The binder in this study covered a patch of bacterial riboflavin synthase made up of a helix near the C-terminus, the tail that follows it, and neighboring loops and short strands. Every structure and binding effect described here was predicted by computation, and none was measured.

Target sequence: MFTGIIETIGTVRSLKRREEGILLSLEAPTIAGGLSLGESVSVNGACLTVVEATSGQLFSVEAVTETLERTTLASLKVGDRMNLERSLRVGDKLSGHLVLGHVDGTGEVTAIRESGLGKIVTVRVPEELTGYVAFKGSIAVDGVSLTVSGLSRSDVEISIIPHTLKSTIIGSYSVGTKVNIEIDIIARYLESLLVKHEETQDGASRRGLTLDFLKEKW

Starting binder sequence: RKEEIKELAKEIHKLLKKLLKSIEKRFGKVKISDLSYYFANGLLTDEEKKIYVEIVELIAELIKLKQQ

Predicted complex (target, then binder):
Amino acid sequence: MFTGIIETIGTVRSLKRREEGILLSLEAPTIAGGLSLGESVSVNGACLTVVEATSGQLFSVEAVTETLERTTLASLKVGDRMNLERSLRVGDKLSGHLVLGHVDGTGEVTAIRESGLGKIVTVRVPEELTGYVAFKGSIAVDGVSLTVSGLSRSDVEISIIPHTLKSTIIGSYSVGTKVNIEIDIIARYLESLLVKHEETQDGASRRGLTLDFLKEKW
Amino acid sequence: RKEEIKELAKEIHKLLKKLLKSIEKRFGKVKISDLSYYFANGLLTDEEKKIYVEIVELIAELIKLKQQ
């Protein structure tokens, strides 16, 4: 698991395509020396496993075909920059929200406007994910934990503070940029309860804690 | 398999009640959909953060079981 607080931006140094995925080598001297084989790293929000950590400046991860199909990783080129976060360790402080590193789909930047020293970025999320996005809710964009500041159908507005623009690849976004989206796992759980409630046929039991739960008396 | 999912849902519900009861002492009524907001903005105590993390871990396990 991750926090969505980016530790560093890495650079793609090599990319080898294989029948079953890609082998990706990233330059990230601030974290590479501390990585172990088999450890998980968030790469633009995709949880990938370290398979080489040889130099203290470079490490390699593998992305399988399913991951490539679900993420922006299929479009990577040498020289591309990536948001990087190591997996949570015992004793780590918890900031942001909890991010699994399981990308739910890709979105697109549809607008960027200035807002003081920061920016407001609009991301169009896939239609099937819109039910999981809420005003003031959490969302992960390229592995960055963000708060929704505006919402209209599939268009999600996010107010980006200057620190986030400087410390993540968000500062380099343009209209048309494709991004990885992970919805908040709490939102997914609530949707699961709504579907489960709708499928229940036992009329006597339906009004119990589940109905009060869904009606927000909780 | 079905029994496992049911037991996870019971534990998640128990922890949610515990967490919401604790938060409501300080903030009044709180929606479950706002929990990630409270966590992200440093509004949870250390004890409440531990409960929140456990809830998220159990939900992740529940979703994994449902996908099998």

The binder had 68 residues in three helices, and its starting version could not be placed reliably on the target. Below, Met1 and all residues numbered above 68 belong to the target, and the rest to the binder. Each step altered the parent, meaning the best design up to that point.

Step 1 changed Phe39 to Asp in helix 2, whose contacts were still unknown. In terms of predicted binding, this was a step backward from the parent. The variant also lacked a dependable pose, so contacts could not explain the loss. Phe39 stayed.

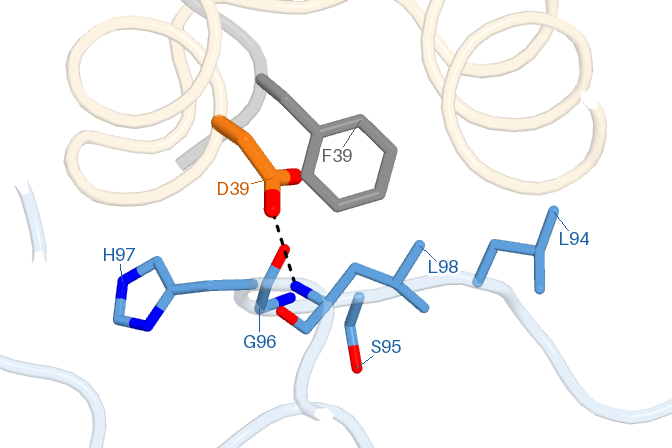
Phe39 to Asp beside target residues Leu94 to Leu98, with the old side chain gray, the new one orange and the target blue. Each close-up shows one of several predicted models, with close polar atoms joined by dashes; some don't hold up in repeat predictions, and the text doesn't count them.

Step 2 combined His13 to Asn and Leu20 to Ser in helix 1 with Ser33 to Thr in helix 2, again with no known contacts. The binder bearing them outperformed the parent in the prediction and replaced it. A defined pose emerged, in which Asn13 hydrogen-bonded to Tyr189 and lay against it and Trp218. Ser20 made no lasting contact, and Thr33 grazed Ala134, Gly137, Leu190 and Leu209. Asn13 offered the most visible explanation, but its contribution was not isolated.

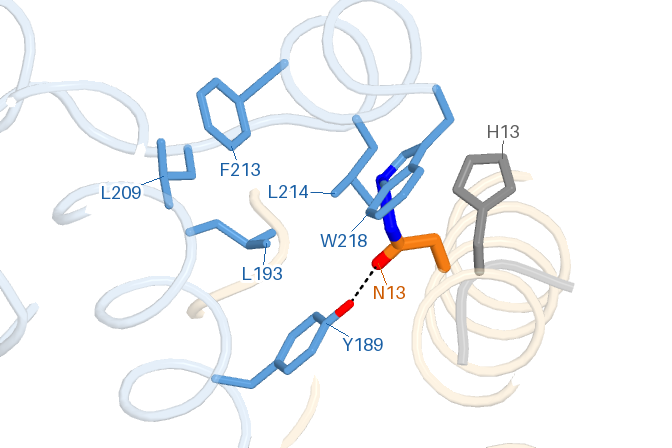
His13 to Asn near the target's Tyr189, Leu193 and Trp218.

Step 3 changed Val30 to Tyr in a loop, and Tyr52 to Val and Ile59 to Trp in helix 3. Val30 had brushed Thr210 and Leu211, Tyr52 had rested on Leu98 and Ile186, and Ile59 on Ile185, Ile186 and Tyr189. Predicted binding afterward was far worse than the parent's, and the set was dropped. The pose became uncertain, perhaps because shrinking one hydrophobic contact and enlarging another spoiled the fit.

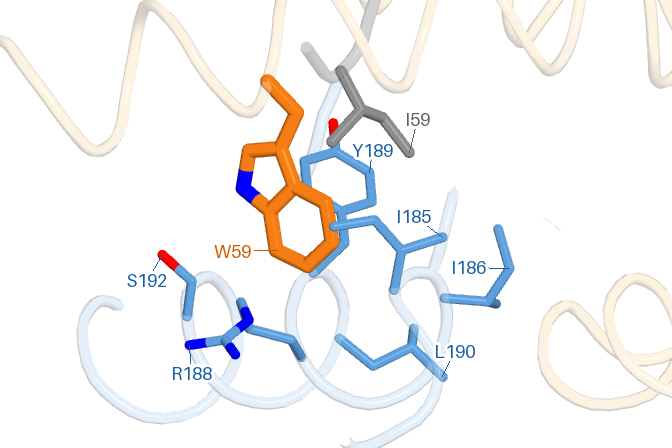
Ile59 to Trp near the target's Ile185, Ile186 and Tyr189.

Step 4 made Lys10 to Val in helix 1, with Val53 to Leu and Glu57 to Trp in helix 3. Val53 had leaned on Leu98, while Lys10 just reached Trp218 and Glu57 just reached Met1. For computed binding, the trio was a setback and was discarded. No reliable pose remained. Added bulk on helix 3 may have crowded the target, though no single substitution could be blamed.

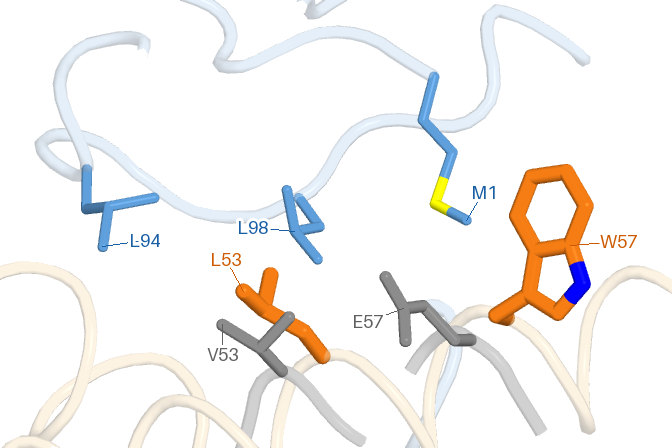
Val53 to Leu and Glu57 to Trp near the target's Met1, Leu94 and Leu98.

Step 5 changed Ala60 to Gln in helix 3, where the methyl group skimmed Leu100 and Ile185. This binder was predicted to perform like the parent, which was kept. Gln60 settled against Leu100, suggesting room for a longer side chain but little reward for it.

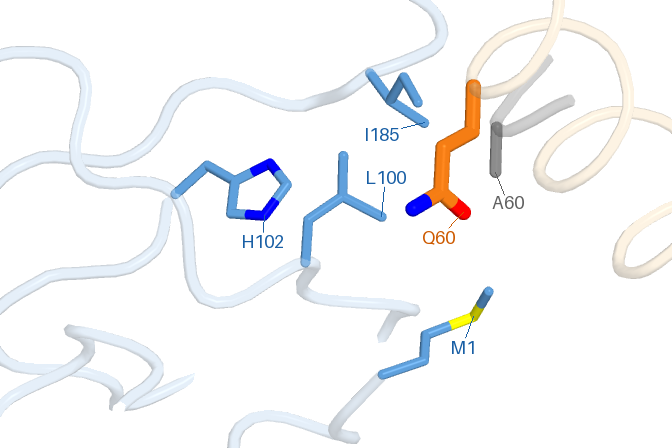
Ala60 to Gln near the target's Leu100 and Ile185.

Step 6 changed Lys21 to Pro in helix 1, where the lysine lay against Leu211. Modelled binding was worse than that of the parent, so Lys21 stayed. The variant had no clear placement. Proline lacks the amide hydrogen that helical bonding needs, and probably distorted the helix.

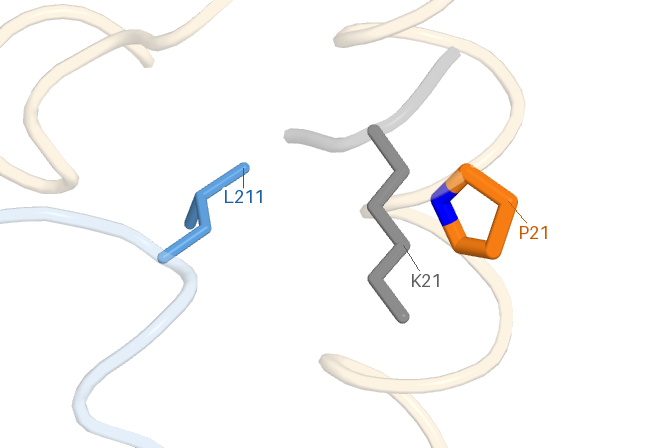
Lys21 to Pro beside the target's Leu211.

Step 7 paired Ala40 to Arg in helix 2 with Tyr52 to Arg. Ala40 had nestled against Gly96, and Tyr52 against Leu98 and Ile186. In predicted binding, the pair was a large step backward and was rejected. The pose was lost. Either arginine could have been responsible, one by crowding a close approach and the other by bringing charge to a hydrophobic patch.

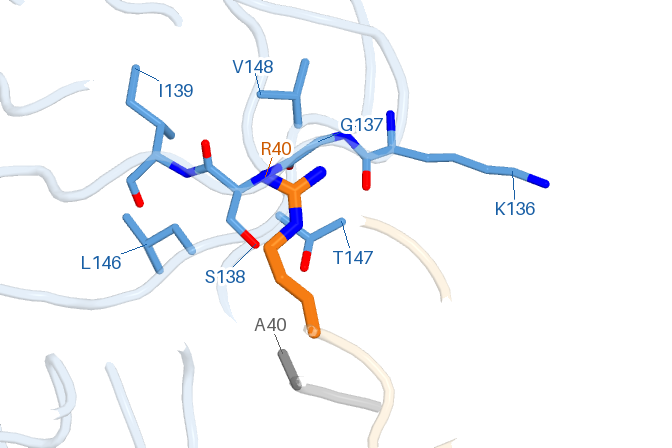
Ala40 to Arg, overlaid on the parent's pose, near the target's Gly137, Ser138 and Thr147.

Step 8 changed Thr33 to Met, at the position that lightly touched Ala134, Gly137, Leu190 and Leu209. The variant matched the parent in the prediction and was not adopted. Met33 reached Ala187 and Leu190, and Phe39 met Leu98. However, Lys21 left Leu211 and Ile32 lost its backbone hydrogen bond to Leu209, so gains and losses may have cancelled.

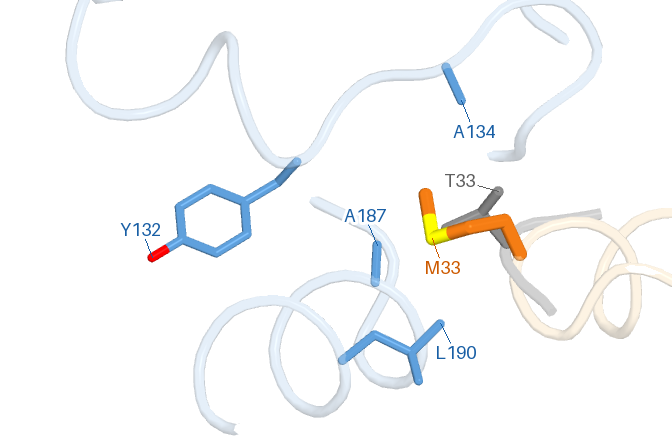
Thr33 to Met near the target's Ala134, Ala187 and Leu190.

Step 9 changed Ile32 to Phe in helix 2. Besides its backbone bond to Leu209, the isoleucine had contacted Leu190, Thr210 and Leu214. Computed binding was better than the parent's, and the substitution was carried forward. The pose shifted, placing Phe32 against Leu190, Phe213 and Lys217. Lys17 moved from Leu211 to Phe213 and Glu24 formed a salt bridge with Lys217, while Asn13 left Trp218 and Leu16 left Leu214. The gain may have come from this rearrangement as a whole.

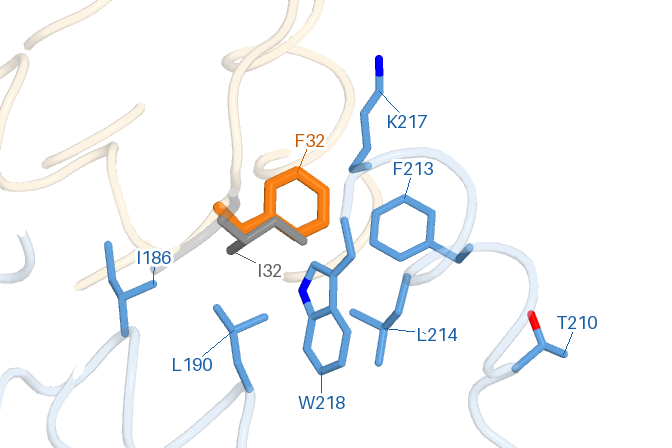
Ile32 to Phe near the target's Leu190, Phe213 and Lys217.

Step 10 changed Phe32 to Ala, removing the ring from Leu190, Phe213 and Lys217. In terms of predicted binding, this was neither a gain nor a loss, and Phe32 was retained. The pose shifted again, with Ala32 touching Leu190 and Leu211. Asn13 and Lys17 met Trp218 and Leu16 regained Leu214, while the Lys17 contact with Phe213 and the Glu24 salt bridge disappeared. The ring therefore seemed dispensable, with the target's tail accommodating either residue.

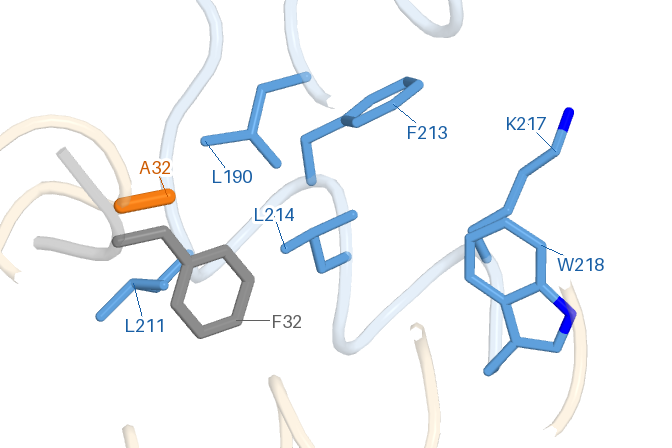
Phe32 to Ala near the target's Leu190, Leu211 and Phe213.

Step 11 combined Leu16 to Ile in helix 1 with Ala40 to Val. Leu16 had rested on Tyr189 and Phe213, and Ala40 had sat against Gly96 with a hydrogen bond between their backbones. This binder was predicted to underperform the parent badly and was set aside. It had no trustworthy pose. Both new side chains branch close to the backbone, which suits helices poorly, and valine may also have crowded Gly96.

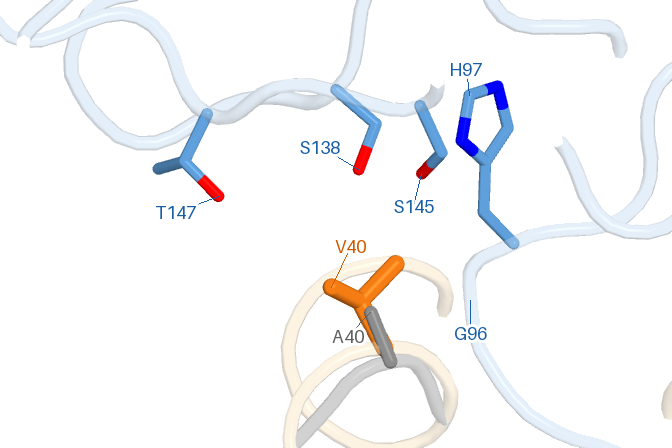
Ala40 to Val near the target's Gly96, His97 and Ser138.

Step 12 changed Lys17 to Ile in helix 1, where the lysine touched Phe213 and formed a salt bridge with Glu216. Predicted binding was far better than that of the parent, and the variant took its place. Ile17 fitted against Leu209 and Phe213, Asn13 gained a hydrogen bond to the Arg207 backbone, and Lys29 met Glu216. Covering two hydrophobic side chains was probably worth more than the lost charge pair.

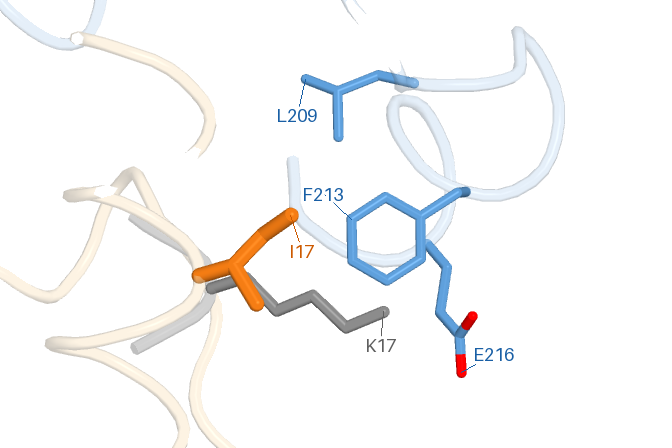
Lys17 to Ile near the target's Leu209, Phe213 and Glu216.

Step 13 changed Ala9 to Arg in helix 1. The alanine had touched Arg207 and hydrogen-bonded through its backbone to Tyr189. For modelled binding this made little difference, and Ala9 stayed. Arg9 kept the backbone bond, which needs no particular side chain, but approached the like-charged Lys196. Asn13 lost its bond to Arg207 and Ile17 left Phe213. The contacts did not explain why this cost so little.

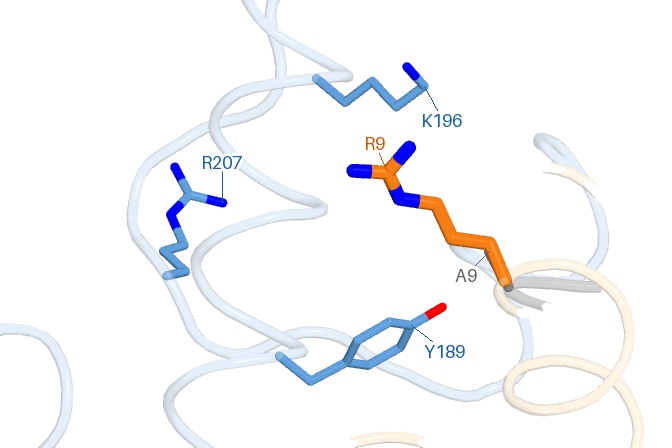
Ala9 to Arg near the target's Tyr189, Lys196 and Arg207.

Step 14 paired Ile12 to Tyr in helix 1 with Glu57 to Trp. Ile12 had lain against Tyr189, and Glu57 had only grazed Met1. The binder bearing both fell far short of the parent in the prediction and was dropped. Its placement was unresolved. Either ring may have been too large; Trp57 had now appeared in two unfavorable combinations, but never alone.

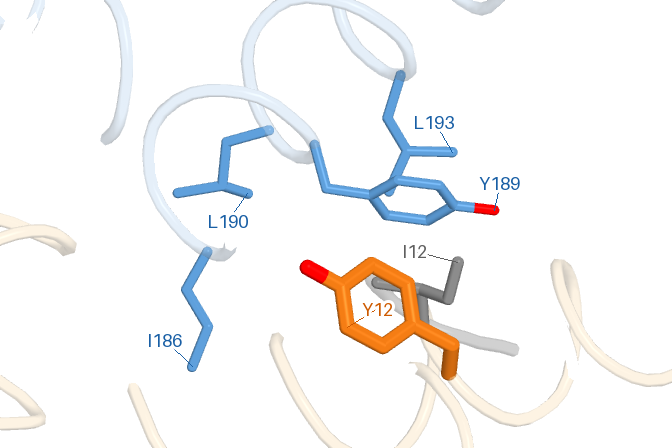
Ile12 to Tyr near the target's Ile186, Tyr189 and Leu193.

Step 15 made Ser36 to His in helix 2, with Val56 to Met and Ala60 to Met in helix 3. Ser36 had touched His97 and hydrogen-bonded to Asp184, Val56 had sat among Met1, Leu98, Ile185 and Ile186, and Ala60 had met Leu100. Computed binding was much worse than the parent's, and none was kept. No stable pose was found. Since position 60 had accepted glutamine earlier, crowding at 36 or 56 seemed the likelier cause.

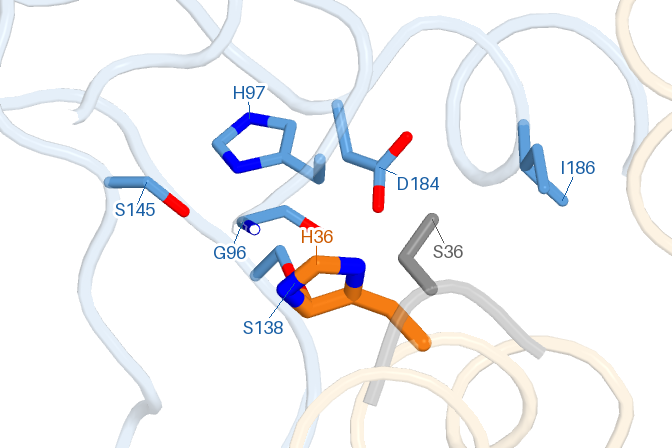
Ser36 to His near the target's His97, Ser138 and Asp184.

Step 16 changed only Val56 to Lys, within that same cluster of Met1, Leu98, Ile185 and Ile186. In predicted binding, this was a major step backward, and Val56 remained. The variant could not be placed with confidence. A long, charged side chain probably fitted poorly in a hydrophobic site that suited compact valine.

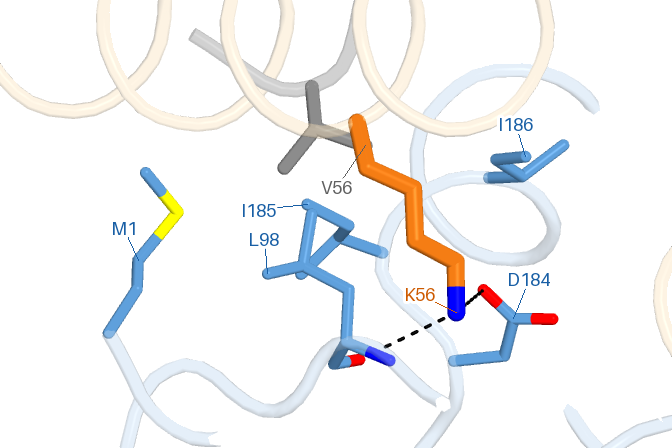
Val56 to Lys among the target's Met1, Leu98, Ile185 and Ile186.

Step 17 changed Lys21 to Asp, at a position that by then had no persistent target contact. The variant was predicted to perform like the parent and was not adopted. Asp21 likewise stayed clear of the target, although Val56 lost touch with Met1. Tolerance of a charge reversal supported the idea that proline had harmed the backbone.

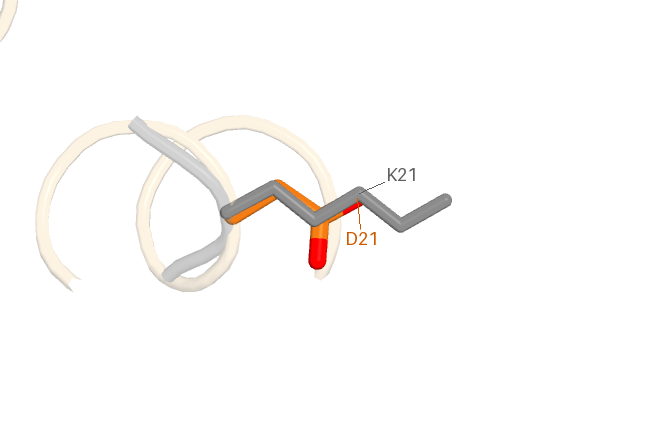
Lys21 to Asp, with no target residue near enough to be drawn.

Step 18 combined Asp34 to Glu in helix 2 with Ile63 to Glu in helix 3. Asp34 had brushed Phe135 and Lys136, and Ile63 had rested on Ile185. Predicted binding was better than that of the parent, and both were kept. Glu63 still contacted Ile185 and added a salt bridge with Arg188, while Glu34 merely grazed Lys136 and Lys29 no longer nestled against Glu216. The new bridge was a plausible cause, though the two substitutions were never separated.

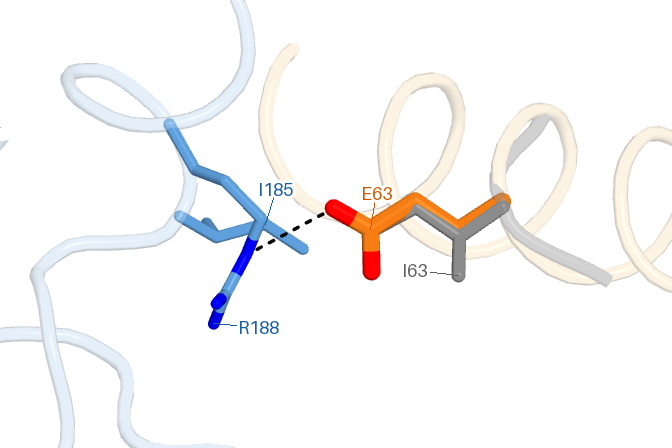
Ile63 to Glu beside the target's Ile185 and Arg188.

That design was the best overall, with a well-defined modelled interface and far better predicted binding than the start. It carried Asn13, Ile17, Ser20, Phe32, Thr33, Glu34 and Glu63.

Final binder sequence: RKEEIKELAKEINKLLIKLSKSIEKRFGKVKFTELSYYFANGLLTDEEKKIYVEIVELIAELEKLKQQ

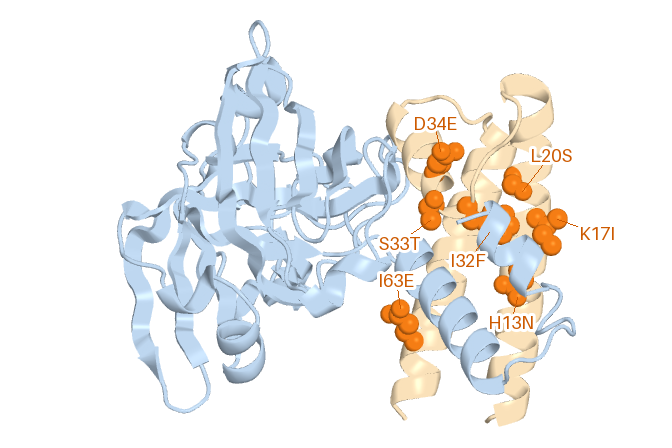
The final complex, with the target pale blue, the binder pale orange and side chains that differ from the start as orange spheres.

The predictions favored a closely fitted hydrophobic core. Binder residues Tyr52, Val53, Ile55, Val56 and Ile59 covered the target's Leu98, Ile185 and Ile186, while Ile12, Leu16, Ile59 and Leu62 surrounded Tyr189. The clearest single-substitution evidence favored a compact hydrophobic residue at 56 and an aliphatic one at 17, facing Leu209 and Phe213. Position 32 did equally well with Phe or Ala against Leu190.

Around that core, the favored design had small residues at 36 and 40, bonding to Asp184 and Gly96, with Phe39 lying along the Gly96 loop. It also had Asn13 bonding to Tyr189 and the Arg207 backbone, and complementary charges at the rim: Glu63 with Arg188, Glu24 with Lys217 and Lys29 with Glu216. None of these preferences was isolated in a design with a reliable pose.

Positions 9, 21, 33 and 60 tolerated some change without predicted benefit. The predictions argued against proline at 21 within helix 1, lysine at 56 and aspartate at 39. Less certainly, because the evidence came from combinations, they disfavored replacing Tyr52 or adding bulk at 12, 36, 40, 57 and 59.